# Antibody Fv variants against the Clp protease adapter ClpS

The target is the ATP-dependent Clp protease adapter protein ClpS from Rhizobiaceae.

Target sequence: MANDTTLKPTTKPKLERPKLYKVMLLNDDYTPREFVIMVLKAVFRMSEEAGYRVMMTAHKMGTSVVMVAAKDIAETKAQEAVDLAKAADFPLMFITEPEE

Starting Fv, numbered sequentially along each chain: VH: EVQLQQSGAELVKPGASVKLSCKASGYNFNIYHMHWVKQRPGRGLEWIGRIYPYNGDTKYNLKFKSKATLTVDKPSSTAYMQLSSLTSEDSAVYYCARLLNRFPRVFAYWGQGTTLTVSS VL: QAVVTQESALTTSPGETVTLTCRSSTGAITTSNYVNWVQEKPRHLFTGLIGGDFNRAPGVPARFSGSLIGNKAALTITGAQTEDEAIYFCALLTVRVTVFGGGTKLTVL

Predicted starting complex, target first:
């Protein structure tokens, strides 16, 4: 007799929170302060005051969270910022990491 | 505390290559540039270049562009400088150095120096 | 390509004010050059004194100050001490390169 013991269906869709990514500003010892703030305003839509606080956090702690977003958005924004820095010949770096 | 510990003195023959090291401790190695500086007796300092350990990006003094190669090993927090096609003009003390930060932008940290003697 | 020029030697006395200068062959030195001042004492003891924003590095005595005077950068020691006898280098830091001067030997008698 044929028997079928391989059916272990999980039919319910799982309700999961979207996986989020942090965009992190890395401190560096060369990029001028005003350029860092300009990038934070232009790419990440920060006010001057918010940009200054993010920069100072990176200055003190080595890194600072710039935004949290879905992976594609986070990677696109980080790359836009890095490309601006590269065009100006600055070492300014933004990276992405999973949140949690 | 920030420390930069350089490799020991080297005695090498003309035409050879040598690889000098600078082991860093007490800070996040990946996000501070490492600079290399040459000093010959009775002469000033010459900046050789810098490397950003995070991505390996380098900038060189044009005088040293074909002489020096800067690399890093991030897991060991160690910067390297390879000098090629050595001549007596390469006999010097070599330093690694690091800026304090973006501001104040000052060469606050120096290795103890590595003496290189190129002699036949 | 910039050449950075310093006095080769200066002599002062304890308690006196002395000013060392640094000049660029390419024009006036400005804040965008991020002038550095570095002290060398015997046995290759290097100390960063002043950064490009004219702030002293931590632990550097207040008698050391940096400024721009005309087209040159200046390091002023107000009330020189005998332990200030050393070689002083200036450096210009740009995005791409750093250029050191030849150094000034300061004698304190």
């Amino acid at each position: 007799m044929a028997n079928d013991t391989t059916l272990k269906p999980t039919t319910k869709p799982k309700l999961e929170r979207p996986k989020l990514y942090k965009v992190m500003l890395l401190n560096d010892d060369y990029t001028p302060r005003e350029f860092v703030i300009m990038v934070l305003k232009a790419v990440f839509r920060m006010s001057e005051e918010a940009g200054y606080r993010v920069m100072m956090t990176a200055h003190k702690m080595g890194t600072s969270v710039v935004m949290v977003a879905a992976k594609d958005i986070a990677e696109t924004k980080a790359q836009e910022a890095v490309d601006l820095a590269k065009a100006a010949d600055f070492p300014l770096m933004f990276i992405t990491e999973p949140e949690e | 505390e920030v420390q930069l510990q350089q490799s020991g003195a080297e005695l090498v023959k003309p035409g050879a290559s040598v690889k000098l090291s600078c082991k860093a401790s007490g800070y996040n190695f990946n996000i501070y540039h490492m600079h290399w500086v040459k000093q010959r007796p009775g002469r000033g300092l010459e900046w050789i270049g810098r490397i950003y350990p995070y991505n390996g990006d380098t900038k060189y003094n044009l005088k040293f562009k074909s002489k020096a190669t800067l690399t890093v090993d991030k897991p060991s927090s160690t910067a390297y400088m390879q000098l090629s096609s050595l001549t007596s003009e390469d006999s010097a003390v070599y330093y690694c150095a690091r800026l304090l930060n973006r501001f104040p932008r000052v060469f606050a940290y120096w290795g103890q120096g590595t003496t290189l003697t190129v002699s036949s | 390509q910039a050449v950075v020029t310093q006095e080769s030697a200066l002599t002062t006395s304890p308690g006196e004010t002395v000013t060392l200068t640094c000049r660029s062959s390419t024009g006036a030195i400005t804040t965008s050059n991020y002038v550095n001042w570095v002290q060398e004492k015997p046995r290759h003891l290097f100390t960063g004194l002043i950064g490009g924003d004219f702030n002293r590095a931590p632990g550097v005595p207040a008698r050391f100050s940096g400024s721009l005077i005309g087209n040159k950068a200046a390091l002023t020691i107000t009330g020189a001490q005998t332990e200030d006898e050393a070689i002083y280098f200036c450096a210009l830091l740009t995005v791409r390169v750093t250029v050191f001067g030849g150094g000034t030997k300061l004698t304190v008698l």

All structures and binding effects described here are computed predictions, and none is an experimental measurement.

## 1. Heavy-chain H35M + N101L + R105S

In the starting design, which is the first template, heavy-chain His35 only grazes target Tyr30. In CDR-H3, Asn101 hydrogen-bonds to target Asn27 and the His59 backbone, while Arg105 lies against target Tyr30 and bonds to its backbone.

The mutant is predicted to be strongly deleterious and is dropped. It cannot be placed reliably on the target. Leucine has no side-chain hydrogen-bonding groups and serine lacks arginine's reach, so lost polar contacts are a plausible cause, but the swaps cannot be judged separately.

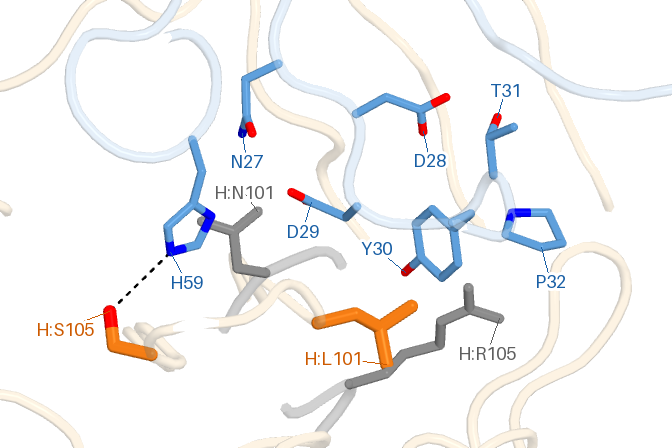
Heavy-chain N101L and R105S near target Asn27, Tyr30 and His59, with old side chains in gray, new ones in orange and target residues in blue. Throughout, dashed lines are the polar contacts of just the one model drawn; the text counts only contacts that most of the models share.

## 2. Heavy-chain R102P

Arg102 of CDR-H3 forms a salt bridge with target Asp28 and hydrogen-bonds to Asn27 and the backbones of Asp28 and Thr31. It also rests against target Asp29 and Arg33.

The predicted effect is strongly negative, and the template stands. No dependable binding mode emerges. Proline offers neither the charge nor the hydrogen-bond donors that appear to hold this acidic target loop, and it may also distort CDR-H3.

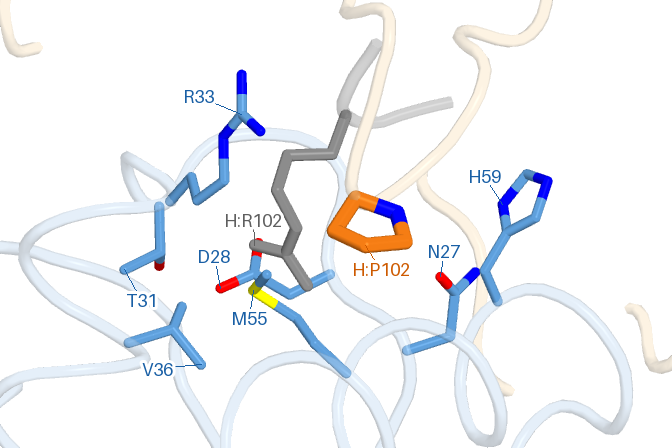
Heavy-chain R102P with target Asn27, Asp28, Thr31 and Arg33.

## 3. Heavy-chain R102N

A short, neutral amide replaces the same arginine, the partner of target Asn27, Asp28 and Thr31.

This swap is computed to be highly unfavorable and is discarded. The mutant's position on the target is again uncertain. Asparagine can form hydrogen bonds and lacks proline's backbone restriction, so the site probably needs arginine's length and charge rather than polarity alone.

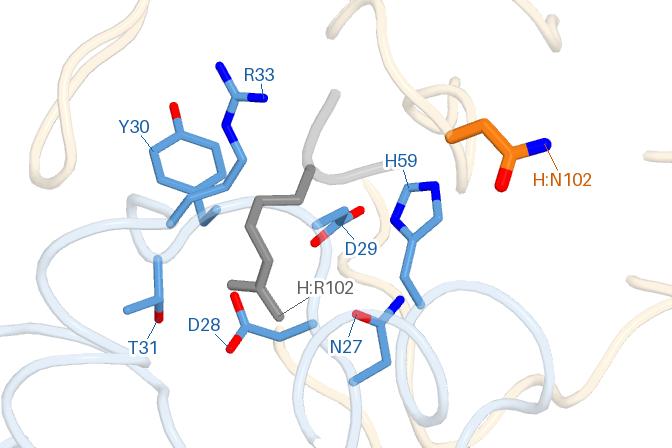
Heavy-chain R102N, overlaid on the template's pose, with target Asn27, Asp28 and Thr31.

## 4. Heavy-chain F103T

Phe103 in CDR-H3 lies against target Arg33, Met56 and His59, on the helical part of the site.

The swap is predicted to be beneficial, and the mutant becomes the template. Thr103 makes only slight contact with target Arg33 and His59, while neighboring heavy-chain Arg102 gains packing against target Pro32 and loses it against Asp28. The contacts do not readily explain the gain, though a smaller side chain may let CDR-H3 settle more comfortably.

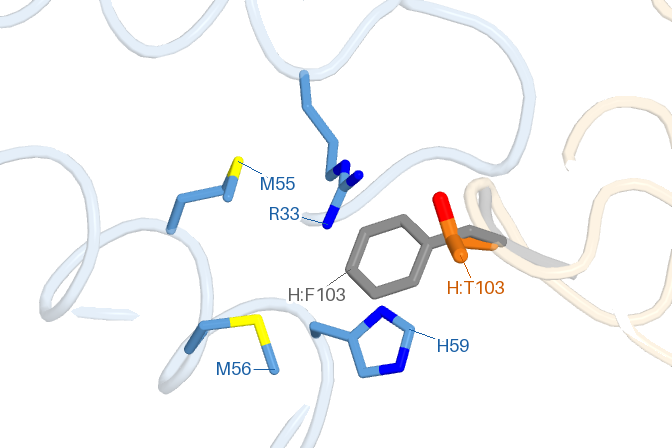
Heavy-chain F103T beside target Arg33, Met56 and His59.

## 5. Heavy-chain N101D + R105K

In the new template, heavy-chain Asn101 hydrogen-bonds to target Asn27 and His59. Arg105 still lies along target Tyr30 and bonds to its backbone.

The pair is predicted to be strongly deleterious, so neither swap is kept. The prediction gives no trustworthy complex. Aspartate brings negative charge toward an acidic loop, and lysine keeps arginine's charge without its flat guanidinium group. Either change could be responsible.

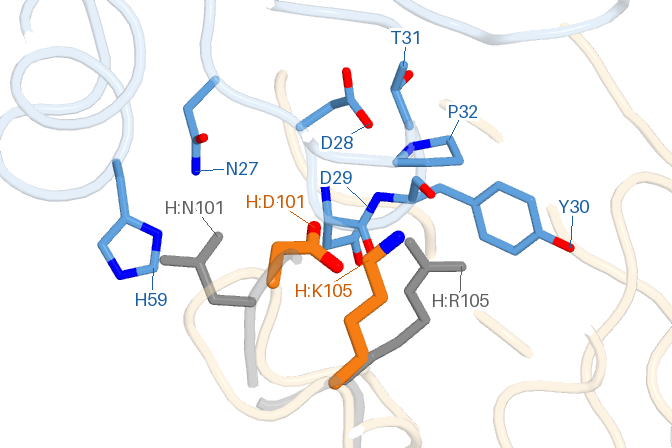
Heavy-chain N101D and R105K, overlaid on the template's pose, with target Asn27, Asp29, Tyr30 and His59.

## 6. Heavy-chain Y54W + L99Q + light-chain T94Q

Heavy-chain Tyr54 in CDR-H2 covers a hydrophobic patch of target Leu26, Met93 and Ile95, and Leu99 in CDR-H3 rests on target Asp29 and Tyr30. The backbone of light-chain Thr94 hydrogen-bonds to target Tyr30.

The predicted effect is large and negative, and the template is unchanged. The mutant has no well-defined pose. Tryptophan may crowd the patch, or glutamine may pack poorly beside target Tyr30, but no swap is tested alone.

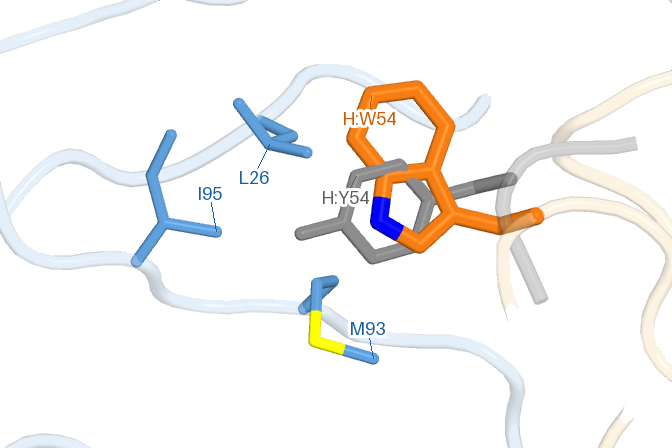
Heavy-chain Y54W with target Leu26, Met93 and Ile95.

## 7. Heavy-chain Y32R + H35L

Both positions are in CDR-H1. Tyr32 sits against target Asp29, and His35 has no persistent contact with the target in this template.

The combination is computed to be favorable, and both swaps enter the template. Arg32 lightly touches target Asn27 and Asp29, and Leu35 brushes target Tyr30. Heavy-chain Tyr52, Asn101 and Arg105 gain hydrogen bonds to the backbones of target Asn27, His59 and Asp29, respectively. In exchange, heavy-chain His33 loses a hydrogen bond to target Asp29, and some packing on target Asn27 and Asp28 disappears. Added positive charge near the acidic loop and a slight reseating of the antibody may both help, although credit belongs to the pair.

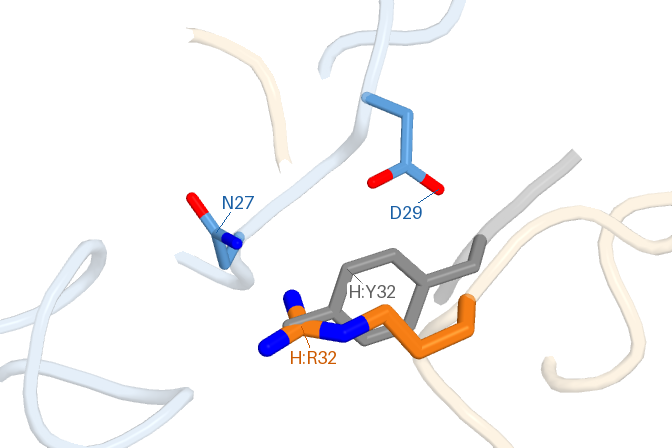
Heavy-chain Y32R near target Asn27 and Asp29.

## 8. Heavy-chain I31H + R32H + R105I

Heavy-chain Ile31 contacts target Gly62, and Arg32 sits at the edge of target Asn27 and Asp29. Arg105 lies against target Tyr30 and bonds to the backbones of Asp29 and Tyr30.

Together the swaps are predicted to be severely deleterious, and none is retained. No reliable pose is found. Removing two arginines near the acidic loop is a likely cost, and isoleucine cannot reproduce the hydrogen bonds of heavy-chain Arg105. The share due to position 31 is unknown.

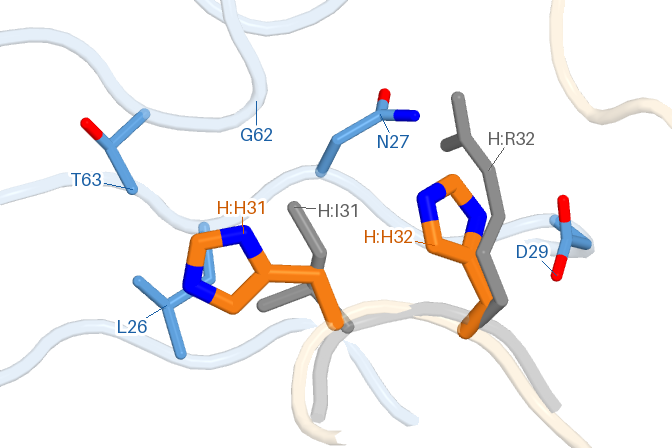
Heavy-chain I31H and R32H, overlaid on the template's pose, with target Asn27, Asp29 and Gly62.

## 9. Heavy-chain N101D

Heavy-chain Asn101 now hydrogen-bonds to target Asn27 and to both the side chain and backbone of His59. The swap changes its charge while barely altering its shape.

The predicted effect is strongly negative, and the template keeps asparagine. Asp101 still lies against target His59 and bonds to it, but loses the bonds to Asn27 and the His59 backbone, and it sits close to target Asp29. Heavy-chain Arg105 also loses its bond to the target Asp29 backbone. Charge repulsion and the missing amide donor are the likely causes, and this swap may suffice to explain mutant 5.

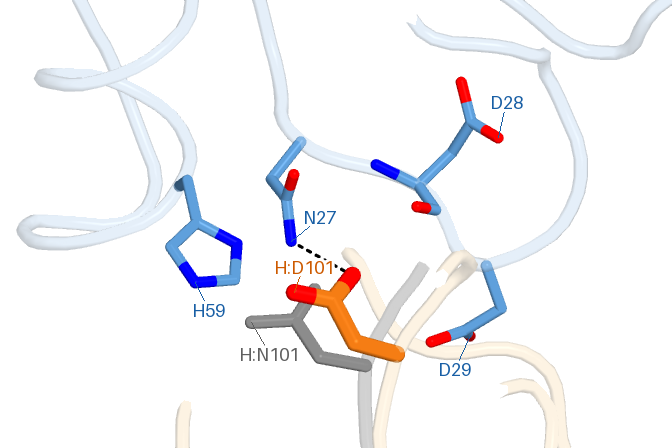
Heavy-chain N101D among target Asn27, Asp28, Asp29 and His59.

## 10. Heavy-chain L35P + light-chain Y34L

Heavy-chain Leu35 makes marginal contact with target Tyr30, as does light-chain Tyr34 of CDR-L1 with target Pro32.

The mutant is computed to be highly unfavorable and is set aside. Its binding mode is unresolved. Such faint contacts do not account for so large an effect. The cause may lie within the antibody, where proline could disrupt the strand that supports CDR-H1.

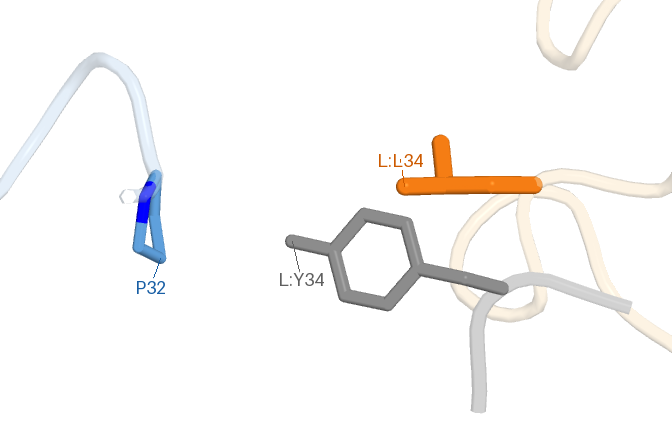
Light-chain Y34L beside target Pro32.

## 11. Heavy-chain H33N

His33 in CDR-H1 hydrogen-bonds through its backbone to target Asp29 and packs against target Tyr30 and Pro91.

Asparagine here is predicted to be strongly deleterious, so histidine stays. Asn33 keeps the backbone bond and the Tyr30 contact and even adds a hydrogen bond to target Asp29, but it no longer reaches Pro91. Heavy-chain Tyr52 and Asn101 lose their bonds to the backbones of target Asn27 and His59. The ring probably helps seat the surrounding loops in a way that an extra hydrogen bond cannot replace.

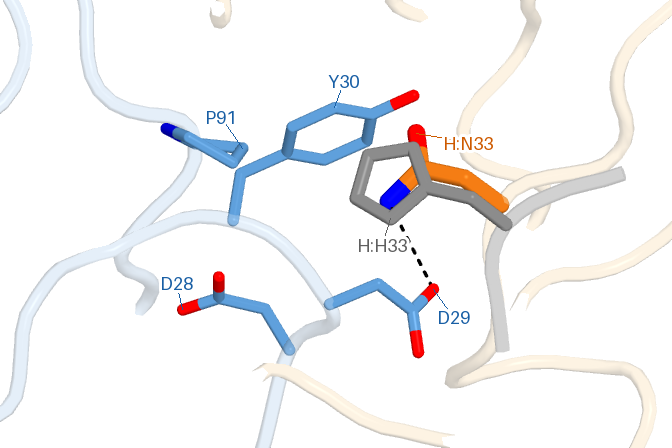
Heavy-chain H33N with target Asp29, Tyr30 and Pro91.

## 12. Heavy-chain R102V

In this template, heavy-chain Arg102 retains its salt bridge to target Asp28 and its hydrogen bonds to Asn27, Asp28 and Thr31. It also contacts target Asp29, Pro32 and Arg33.

A large negative effect is predicted, and the swap is rejected. Val102 merely grazes target His59, and heavy-chain Asn101 loses its bonds to target Asn27 and the His59 backbone, along with its packing on His59. Taken with proline and asparagine, valine suggests that a long, cationic side chain here anchors CDR-H3 as a whole.

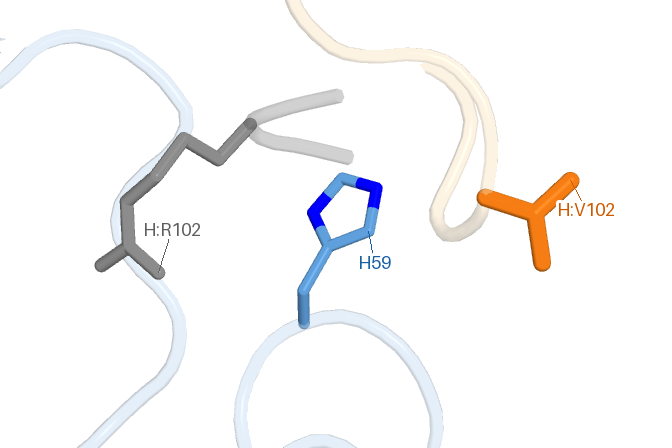
Heavy-chain R102V near target His59, with the template overlaid on the mutant's pose.

## 13. Heavy-chain L99F + L100P + N101D

These swaps are consecutive in CDR-H3. Leu99 rests on target Asp29 and Tyr30, Leu100 just reaches target Asp29, and Asn101 bridges target Asn27 and His59.

The set is computed to be very unfavorable and leaves the template as it is. The mutant cannot be positioned with confidence. N101D alone carries a large predicted penalty, so the result says little about the added bulk of phenylalanine or the rigidity of proline.

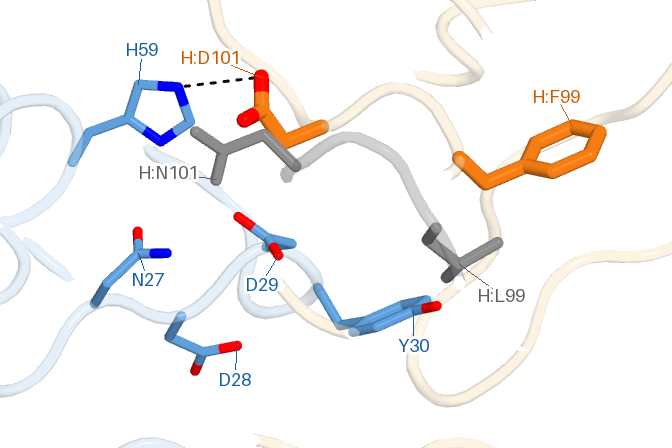
Heavy-chain L99F and N101D with target Asn27, Asp29, Tyr30 and His59.

## 14. Heavy-chain I31F + P104I + light-chain L93I

Heavy-chain Ile31 contacts target Gly62, while Pro104 in CDR-H3 has no lasting target contact. Light-chain Leu93 in CDR-L3 lightly touches target Tyr30.

The predicted effect is positive, and all three swaps join the template. Phe31 spreads across target Leu26, Gly62 and Thr63, and its backbone hydrogen-bonds to target Asn27. Heavy-chain Ile104 and light-chain Ile93 engage the target no more than their predecessors. Heavy-chain Arg32 gains a bond to the target His59 backbone, and His33 gains packing on target Asp28. Meanwhile, heavy-chain Asn101 and Arg102 lose their bonds to target Asn27, and Asn101 also loses its bond to the His59 backbone. The broader aromatic contact is a plausible source of the gain, but the other swaps may contribute through loop shape.

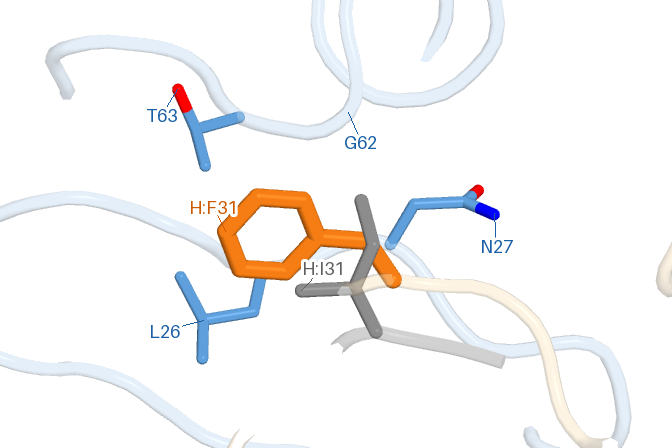
Heavy-chain I31F with target Leu26, Asn27, Gly62 and Thr63.

## 15. Heavy-chain F31P

Proline replaces the CDR-H1 phenylalanine that covers target Leu26, Gly62 and Thr63 and bonds through its backbone to Asn27.

The swap is predicted to be deleterious, and the template keeps phenylalanine. Pro31 preserves the backbone bond and touches target Asn27 and Gly62, but gives up Leu26 and Thr63. New packing of heavy-chain Tyr52 on target Asp28 and of Arg102 on target Tyr30 apparently does not compensate. This supports a role for a large ring that reaches the target's strands.

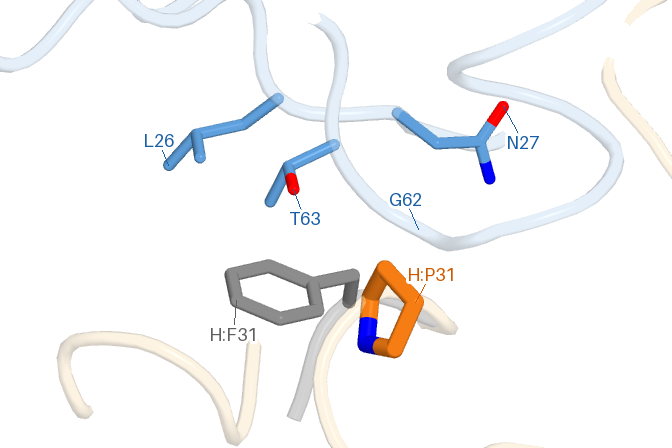
Heavy-chain F31P with target Leu26, Asn27, Gly62 and Thr63.

## The best design and what ClpS favors

Mutant 14 is the best design overall, carrying heavy-chain I31F + Y32R + H35L + F103T + P104I and light-chain L93I. Its predicted binding is far more favorable than that of the starting design, and its interface is modelled with confidence.

Final sequence: VH: EVQLQQSGAELVKPGASVKLSCKASGYNFNFRHMLWVKQRPGRGLEWIGRIYPYNGDTKYNLKFKSKATLTVDKPSSTAYMQLSSLTSEDSAVYYCARLLNRTIRVFAYWGQGTTLTVSS VL: QAVVTQESALTTSPGETVTLTCRSSTGAITTSNYVNWVQEKPRHLFTGLIGGDFNRAPGVPARFSGSLIGNKAALTITGAQTEDEAIYFCALITVRVTVFGGGTKLTVL

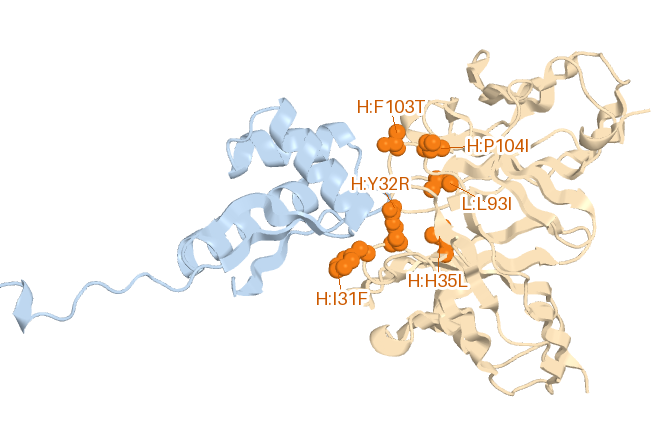
The whole final complex, with the target in pale blue, the binder in pale orange and side chains that differ from the start as orange spheres.

The predictions favor a binder that surrounds the target loop from Asn27 to Thr31 with positive charge and hydrogen-bond donors. Heavy-chain Arg102 is the best-supported anchor, pairing with target Asp28 and bonding to the loop backbone. In the final model, heavy-chain Arg32 also forms a salt bridge with target Asp29, and Arg105 bonds to the target Tyr30 backbone, though neither position is tested alone. Heavy-chain His33 is preferred to a smaller amide against this loop, and neutral Asn101 to aspartate beside target His59.

Aromatic side chains suit the surface around target Leu26, where heavy-chain Phe31 extends to Gly62 and Thr63, and Tyr54 to Ile95. Heavy-chain Arg50 and Leu99 flank target Tyr30, while light-chain Val95 and Arg96 meet target Phe90 and Asp89, although no single swap probes these contacts. At heavy-chain position 103, facing the helices, small threonine is favored over phenylalanine.

The predictions argue against a short, uncharged residue at heavy-chain position 102, negative charge at 101 near target Asp29, and giving up the histidine ring at 33 or the phenyl ring at 31.